# Sequence edits in a 68-residue minibinder against an ABM domain-containing protein

The target was an ABM domain-containing protein from the fungus *Cylindrobasidium torrendii*. Structures and outcomes alike were computed: the direction of each change in binding is a prediction that no measurement has confirmed.

Target sequence: MTKPEYLILNVHIVVRPADLEKFWKGLEISASRVIEEKECTLFEISYLENKEKDQVDIYLYEAWTCTVEWFNEVQMNKPYYKPYLEATEKLWKRPREMTISKRFPGKTHLKQTHFVKE

Starting binder: GSVSDEEFEALLDEIEARFGKNMTPEQREFYDAVRDAYERYKDKKINKAFFKQDEPLYYRRLKRLFGL

Predicted structure:
């Protein structure tokens, strides 16, 4: 019996401000499916715009309860990523950066009342 | 689809040899960042599966960006 791991995936994508709406439309293709995965326990998107540099930094912060092996071999091969990548890769100013790390046991703090149902 | 590491590296080397002194800012930004990502992948400093998933996308993007 394989024990699950508590993982954090950080994704950094850089686009131009002019491409931001196209990027969001493309991201929604995969994000709407990822949030339904039982293994995905948090999915947060944030951005930082710098018009002077013609740049928007987009950050995905995702919590996953699974092994790294399962994530690489099963989750990453799900077909719903393909249309997202096809819609958005041409908008990337740089290769996206993706890192996966393990959550420290007992170090998570969440004030649940600040994340009310919308 | 798939691109071997040998094919990918050959494209990077060709771009450096042909365009290394004459790149637009967009070309320079993407090329330098891809070269850095590839080196980190070769040095096992980034997740192999993540890089391999995106490698064909970078290959295609580099060809478009440099007219190859």
């Amino acid at each position: 019996m394989t024990k699950p791991e508590y993982l954090i995936l950080n994704v950094h994508i850089v686009v131009r401000p002019a491409d931001l709406e196209k990027f969001w439309k493309g991201l929604e293709i995969s994000a709407s499916r990822v949030i339904e995965e039982k293994e995905c326990t948090l999915f947060e998107i944030s951005y930082l715009e710098n018009k002077e540099k013609d740049q928007v930094d987009i950050y995905l912060y995702e919590a996953w309860t699974c092994t790294v092996e399962w994530f690489n071999e099963v989750q990453m091969n799900k077909p719903y990523y393909k249309p997202y990548l096809e819609a958005t890769e041409k908008l990337w100013k740089r290769p996206r950066e993706m890192t996966i790390s393990k959550r420290f046991p007992g170090k998570t703090h969440l004030k649940q009342t600040h994340f009310v149902k919308e | 689809g798939s691109v071997s590491d040998e094919e990918f590296e050959a494209l990077l080397d060709e771009i450096e040899a042909r365009f290394g002194k004459n790149m637009t800012p967009e070309q320079r930004e993407f090329y330098d960042a891809v070269r850095d990502a590839y080196e980190r992948y070769k040095d096992k400093k980034i997740n192999k599966a993540f890089f391999k998933q995106d490698e064909p996308l970078y290959y295609r993007r580099l060809k478009r960006l440099f007219g190859l």

Numbering is sequential along each chain. Helices 2 and 3 of the binder faced a target surface made of a helix (N72 to L91), a loop (W92 to R96) and a strand (E97 to I100). The surface was mixed. Target M76, M98 and I100 offered a greasy patch, W92 and P95 a flat one, E86, E89 and E97 negative charge, and K93, R94 and R96 positive charge. In the starting model, binder F50 sat on the greasy patch, L57 and Y58 lay near W92, and E29, D54, R60 and R64 made salt bridges.

## 1. F50->Y and D54->P

Both edits fell in helix 3 of the starting design, the first parent. F50 packed against target L9, F71, M76, M98, T99 and I100, while D54 lay on W92 and formed a salt bridge with R96. The double mutant is predicted to be strongly deleterious, so the parent was kept. Y50 touched only R96 and M98, and P54 made no lasting contact. The likely reason is the combined loss of greasy packing and a salt bridge; the two edits cannot be separated.

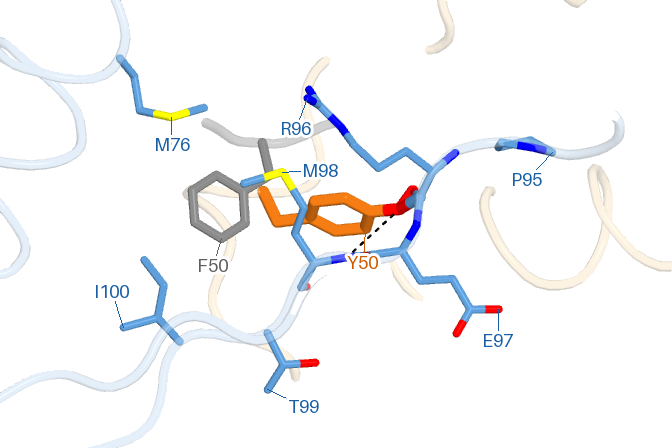
F50->Y with the old side chain gray, the new one orange, and target M76, P95, R96, E97, M98, T99 and I100 blue. In every panel, a dashed line is a polar contact in that particular model; the text goes by what most predictions agree on, which may be fewer bonds.

## 2. F50->M and R61->L

F50 was edited again in the same parent, this time to methionine. Its partner edit replaced R61, whose side chain hydrogen-bonded to the backbone of target E89 and W92 and packed on K90. Predicted binding was greatly reduced, and the parent stood. M50 still reached M76, M98 and I100 but lost L9, F71 and T99; L61 merely touched E89. Leucine cannot replace arginine's hydrogen bonds, which probably contributed, alongside the thinner packing at 50.

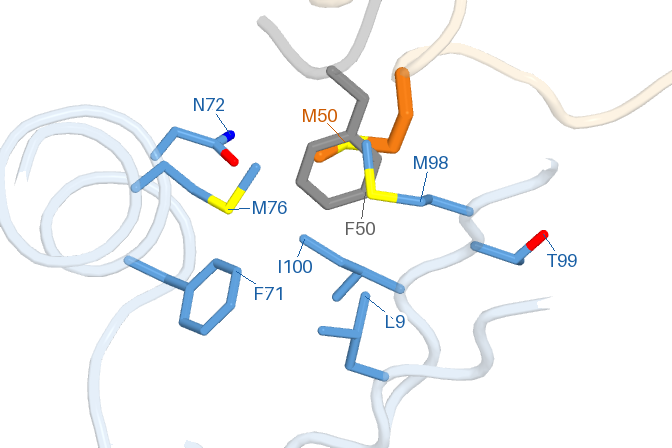
F50->M beside target L9, F71, N72, M76, M98, T99 and I100.

## 3. A37->K

This single edit was in helix 2 of the same parent, where A37 had no steady contact with the target. Predicted affinity rose, and K37 was carried forward in a new parent. The lysine side chain hydrogen-bonded to the backbone of target R96 and packed on E97. A long, positively charged side chain near an acidic residue plausibly explains the gain, even though the salt bridge between binder R60 and target E89 was lost.

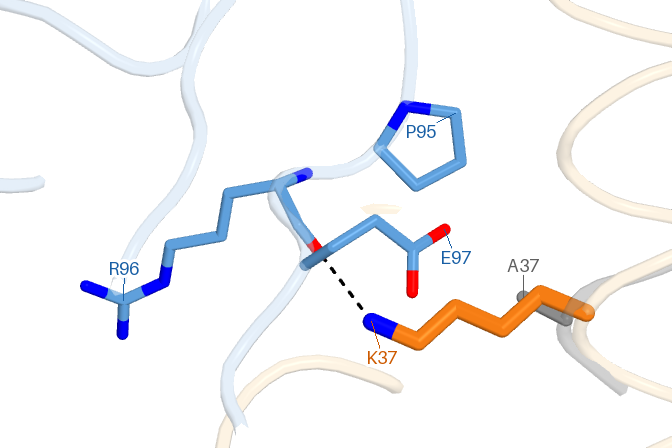
A37->K beside target P95, R96 and E97.

## 4. Y58->L and L65->E

The parent now carried K37. In helix 3, Y58 packed on target W92 and P95, whereas L65 touched nothing on the target. By the score, the double mutant was superior, and both edits were carried forward. L58 kept the contacts with W92 and P95, E65 made none, and L57 lost its contact with W92. These contacts do not explain the gain, nor do they show which edit brought it.

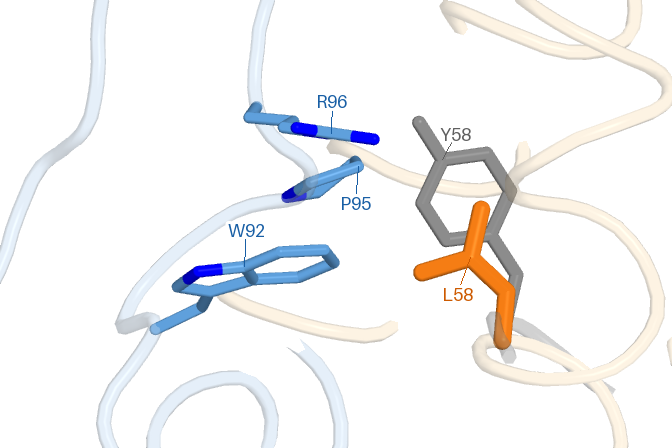
Y58->L beside target W92, P95 and R96.

## 5. P56->Y

With K37, L58 and E65 in place, the parent was edited at P56, a helix 3 residue without a steady target contact. The edit is predicted to be about neutral, and the parent was retained. Y56 also stayed clear of the target. Nearby, Q53 gained packing on L85 and D54 on W92, with no clear effect on the score.

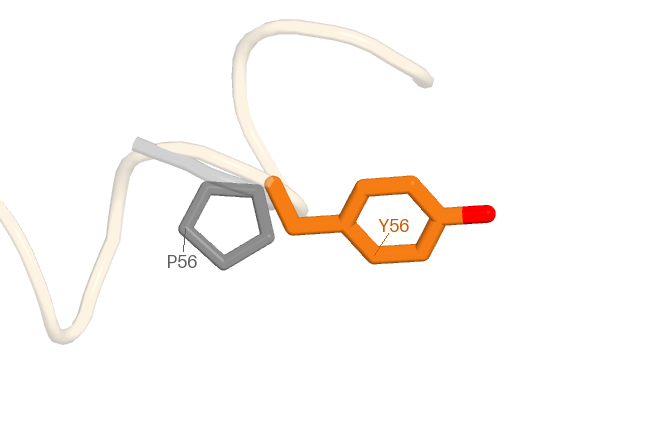
P56->Y, with no target residue close enough to be drawn.

## 6. K45->Q

K45 lay in the loop before helix 3 and had no steady contact in the same parent. Removing its charge left predicted binding roughly unchanged, so the edit was not adopted. Q45 did not reach the target either, although Q53 gained packing on L85. An edit this far from the partner would be expected to matter little.

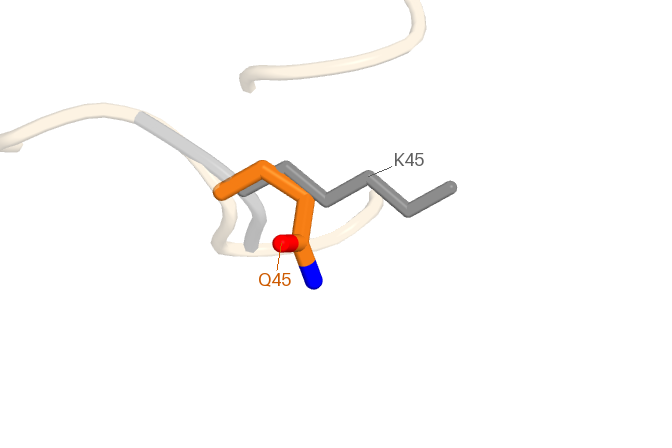
K45->Q, with no target residue close enough to be drawn.

## 7. K48->A

Near the start of helix 3, K48 likewise made no steady contact with the target. Shortening it to alanine produced a mutant about level with the parent, which stayed in place. A48 touched nothing on the target, and no other contact changed. The lysine's length and charge were apparently not being used for binding.

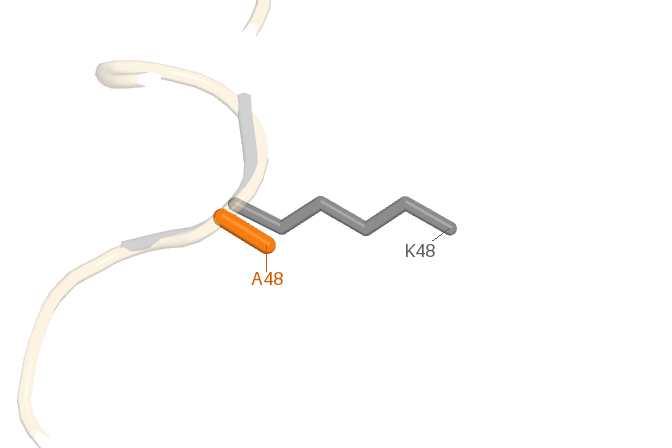
K48->A, with no target residue close enough to be drawn.

## 8. D13->N

D13 belonged to helix 1, which supplied none of the parent's listed contacts. Asparagine is close to aspartate in size but has no charge. Predicted affinity neither rose nor fell appreciably, and the parent remained. N13 made no target contact, consistent with a position remote from the interface.

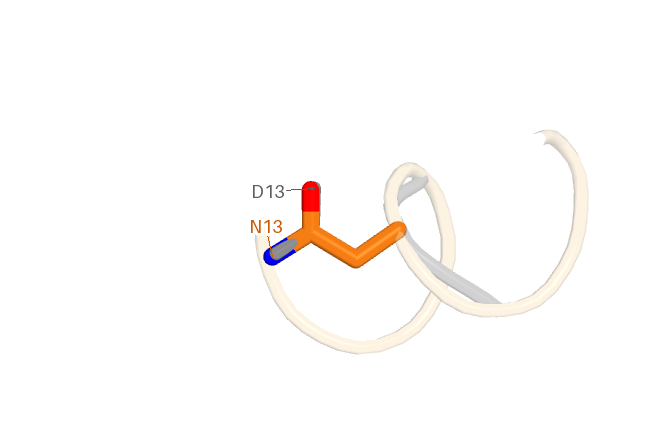
D13->N, with no target residue close enough to be drawn.

## 9. F30->I and V34->Y

Both edits were in helix 2 of the unchanged parent. F30 packed on target K93 and R94, and V34 on P95. The double mutant is predicted to bind more weakly and was set aside. I30 had no steady contact, while Y34 still packed on P95. E29 lost its packing on K93 and R94 and its salt bridge with R94, though K37 gained one with E97. Isoleucine lacks the flat aromatic ring that had covered the two basic side chains, a plausible contributor.

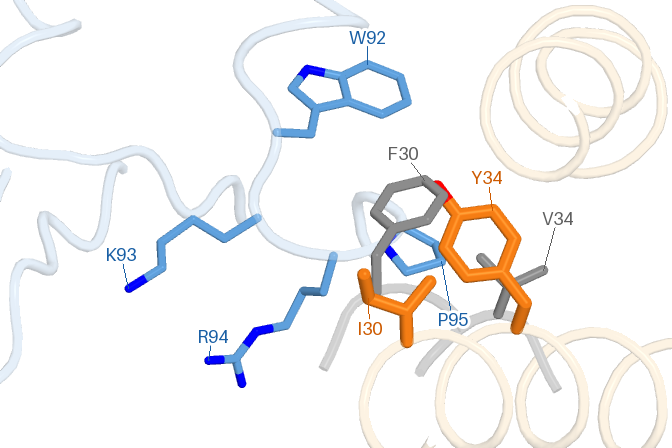
F30->I and V34->Y beside target W92, K93, R94 and P95.

## 10. A33->V and A49->G

In the parent, A33 of helix 2 packed on target R94 and P95, and A49 of helix 3 packed on N72. Predicted binding was far poorer with both edits, and neither was kept. V33 held only P95, and G49 made no more than fleeting contact with N72 and M76. E29 again lost K93 and R94, despite a new hydrogen bond between N47 and N72. The larger valine may have disturbed a close fit, but the glycine could equally be responsible.

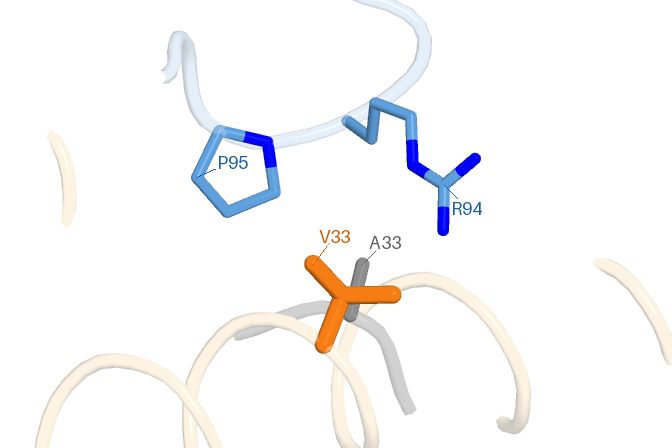
A33->V beside target R94 and P95.

## 11. K37->R and L58->R

These edits revisited two residues brought in earlier. K37 packed on target P95 and E97 and hydrogen-bonded to the backbone of R96; L58 packed on W92 and P95. The mutant was much inferior by the score, leaving the parent in place. R37 formed a salt bridge with E97 but lost the other two contacts. R58 hydrogen-bonded to the backbone of R96 and kept P95, but not W92. A charged side chain in leucine's place beside W92 is one likely cost.

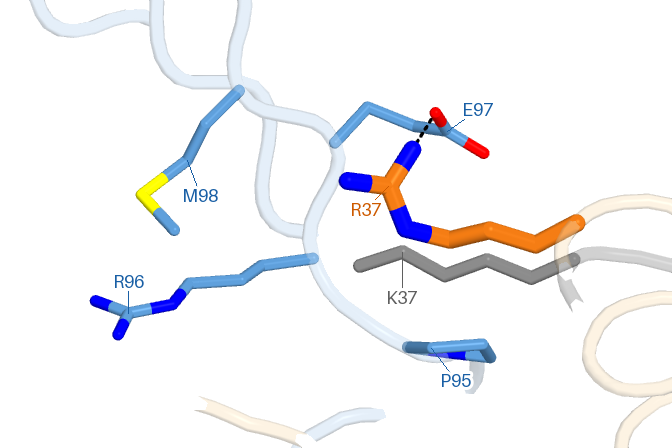
K37->R beside target P95, R96, E97 and M98.

## 12. A33->D and L57->R

A33 still packed on target R94 and P95, and L57 packed on L85. Together, the edits are predicted to be deleterious, and the parent was kept. Each new residue found a charged partner: D33 paired with R94, and R57 with E89. Even so, E29 lost its packing on K93 and R94, and R64 lost its salt bridge with E89 as R60 gained one. New salt bridges evidently did not make up for what was disturbed, possibly including the leucine's greasy contact.

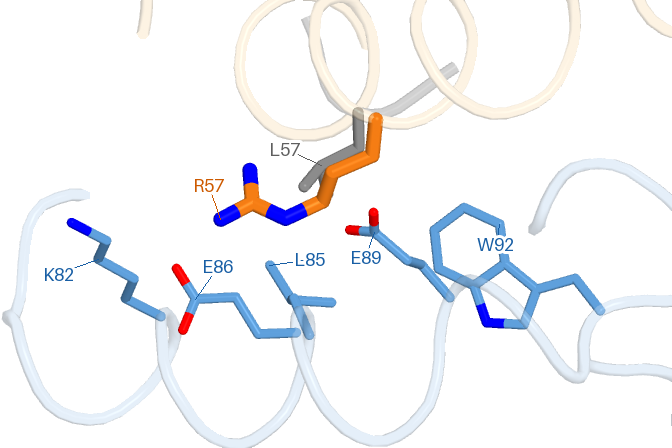
L57->R beside target K82, L85, E86, E89 and W92.

## 13. E29->K and L58->S

E29 packed on target K93 and R94 and formed a salt bridge with R94, while L58 covered W92 and P95. Swapping in lysine and serine lowered predicted affinity, and the parent was not replaced. Neither new residue made a steady contact, although R61 gained a salt bridge with E89. Lysine would be expected to repel the basic K93 and R94, and serine is too small to replace leucine's packing.

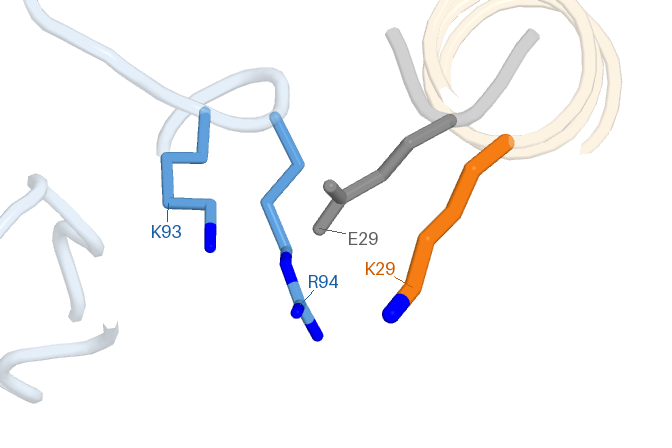
E29->K beside target K93 and R94.

## 14. E55->Q and P56->Y

This mutant joined P56->Y, seen above as a single edit, to a change at E55. Neither original helix 3 residue touched the target in the parent. The pair is predicted to be beneficial, so Q55 and Y56 entered a new parent. They made no target contact themselves. N47 gained a hydrogen bond to N72 and packing on M98, while F50 moved off L9, F71 and T99 and onto R96. Since Y56 alone had been neutral, the gain appears to need Q55, but the contacts do not show how.

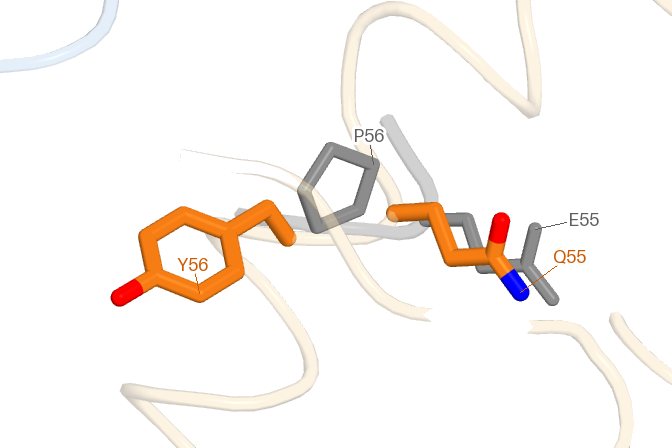
E55->Q and P56->Y, with no target residue close enough to be drawn.

## 15. D54->Y and L57->N

The parent now held K37, Q55, Y56, L58 and E65. D54 packed on target W92 and formed a salt bridge with R96; L57 packed on L85 and E89. The mutant is predicted to bind far more weakly and was dropped. Y54 touched L85, W92, P95 and R96, more residues than the aspartate had, whereas N57 kept only E89. The lost charge pairing with R96 and the polar asparagine are both plausible causes, so wider contact alone was not enough.

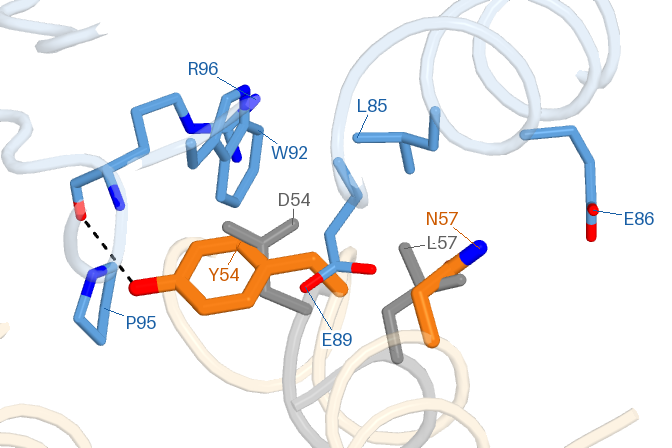
D54->Y and L57->N beside target L85, E86, E89, W92, P95 and R96.

## 16. F30->H

This edit tested position 30 alone, where F30 packed on target K93 and R94. Predicted binding was reduced, and phenylalanine stayed. H30 made only marginal contact with W92, K93 and R94, and E29 lost its packing on K93 and R94. Histidine is aromatic but smaller and more polar, which may explain its weaker hold here.

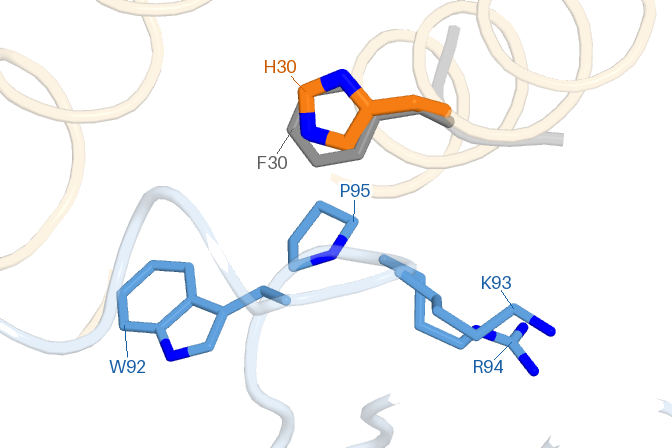
F30->H beside target W92, K93, R94 and P95.

## 17. F30->Y and L57->E

F30 again packed on target K93 and R94, and L57 on L85 and E89. With both replaced, the mutant was heavily inferior by the score, and the parent carried on. Y30 kept R94 but not K93. E57 packed on L85, E86 and E89, which put its negative charge close to two like charges. That repulsion is the likeliest reason, though the tyrosine's share is unknown.

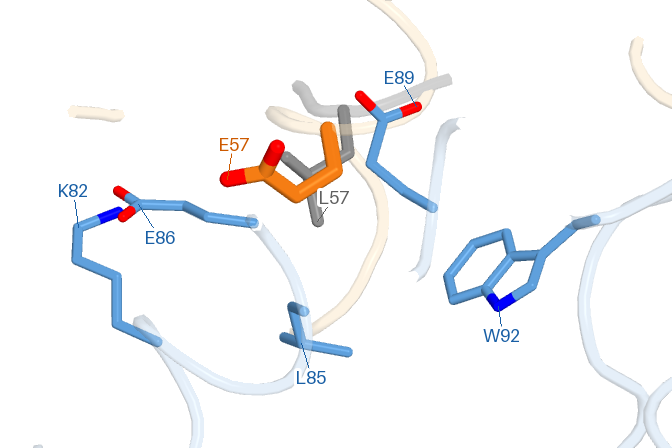
L57->E beside target K82, L85, E86, E89 and W92.

## 18. F50->W and R61->K

In the parent, F50 packed on target M76, R96, E97 and M98, and R61 hydrogen-bonded to the backbone of E89 and W92 while packing on K90. The edits are predicted to be deleterious together, and neither was adopted. W50 hydrogen-bonded to N72 and packed on M76, M98, T99 and I100; K61 hydrogen-bonded only to the backbone of K90. N47 lost its contacts with N72 and M98. The bulkier tryptophan may have crowded its neighbors, but the lysine's lost bonds could also matter.

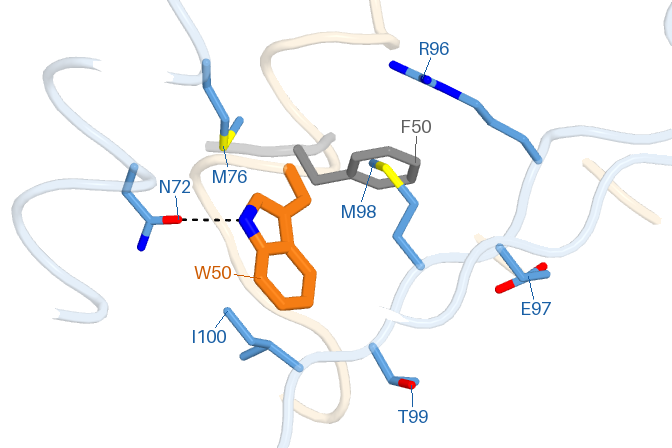
F50->W beside target N72, M76, R96, E97, M98, T99 and I100.

## The final design

The best design was the mutant with E55->Q and P56->Y, which also carried A37->K, Y58->L and L65->E. It is predicted to be far superior to the starting design.

Final binder: GSVSDEEFEALLDEIEARFGKNMTPEQREFYDAVRDKYERYKDKKINKAFFKQDQYLLYRRLKREFGL

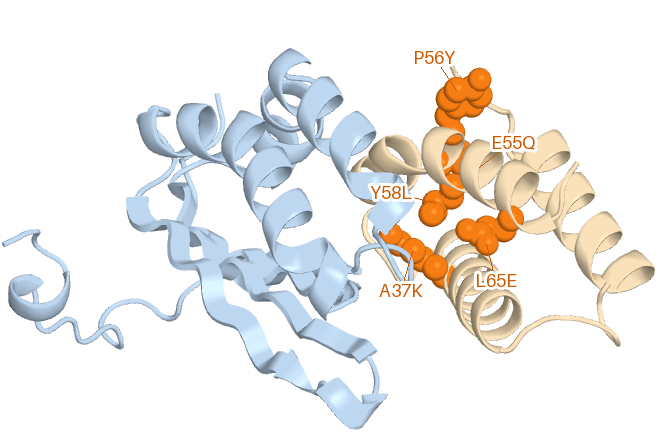
The whole final complex, with the target pale blue, the binder pale orange, and side chains that differ from the start shown as orange spheres.

## What this target wants from a binder

The predictions favor a greasy center in helix 3. Phenylalanine at 50 outscored tyrosine, methionine and tryptophan, although each was tried with a second edit. Leucine at 57 is favored over arginine, asparagine and glutamate, and leucine at 58 over arginine and serine, again always in pairs. Glutamate at 57 looks especially unsuitable beside target E86 and E89.

Around that center, charge should oppose charge. The models favor acids at 29 and 54, facing R94 and R96, and arginine at 61, which reaches the backbone of E89 and W92. Lysine at 37 has the clearest support, since it improved the score as a single edit. In helix 2, phenylalanine at 30 is favored over histidine by a single edit, and over isoleucine and tyrosine less certainly. Small alanines at 33 and 49 are also favored, but only paired edits tested them.

The predictions advise against trading greasy contacts for new salt bridges, or judging an edit by how many residues it touches. Positions 13, 45 and 48 tolerated single edits with little effect. Lack of contact did not always mean lack of influence, however: the gain with Q55 and Y56 came from residues that never touched the target, and its cause remains open.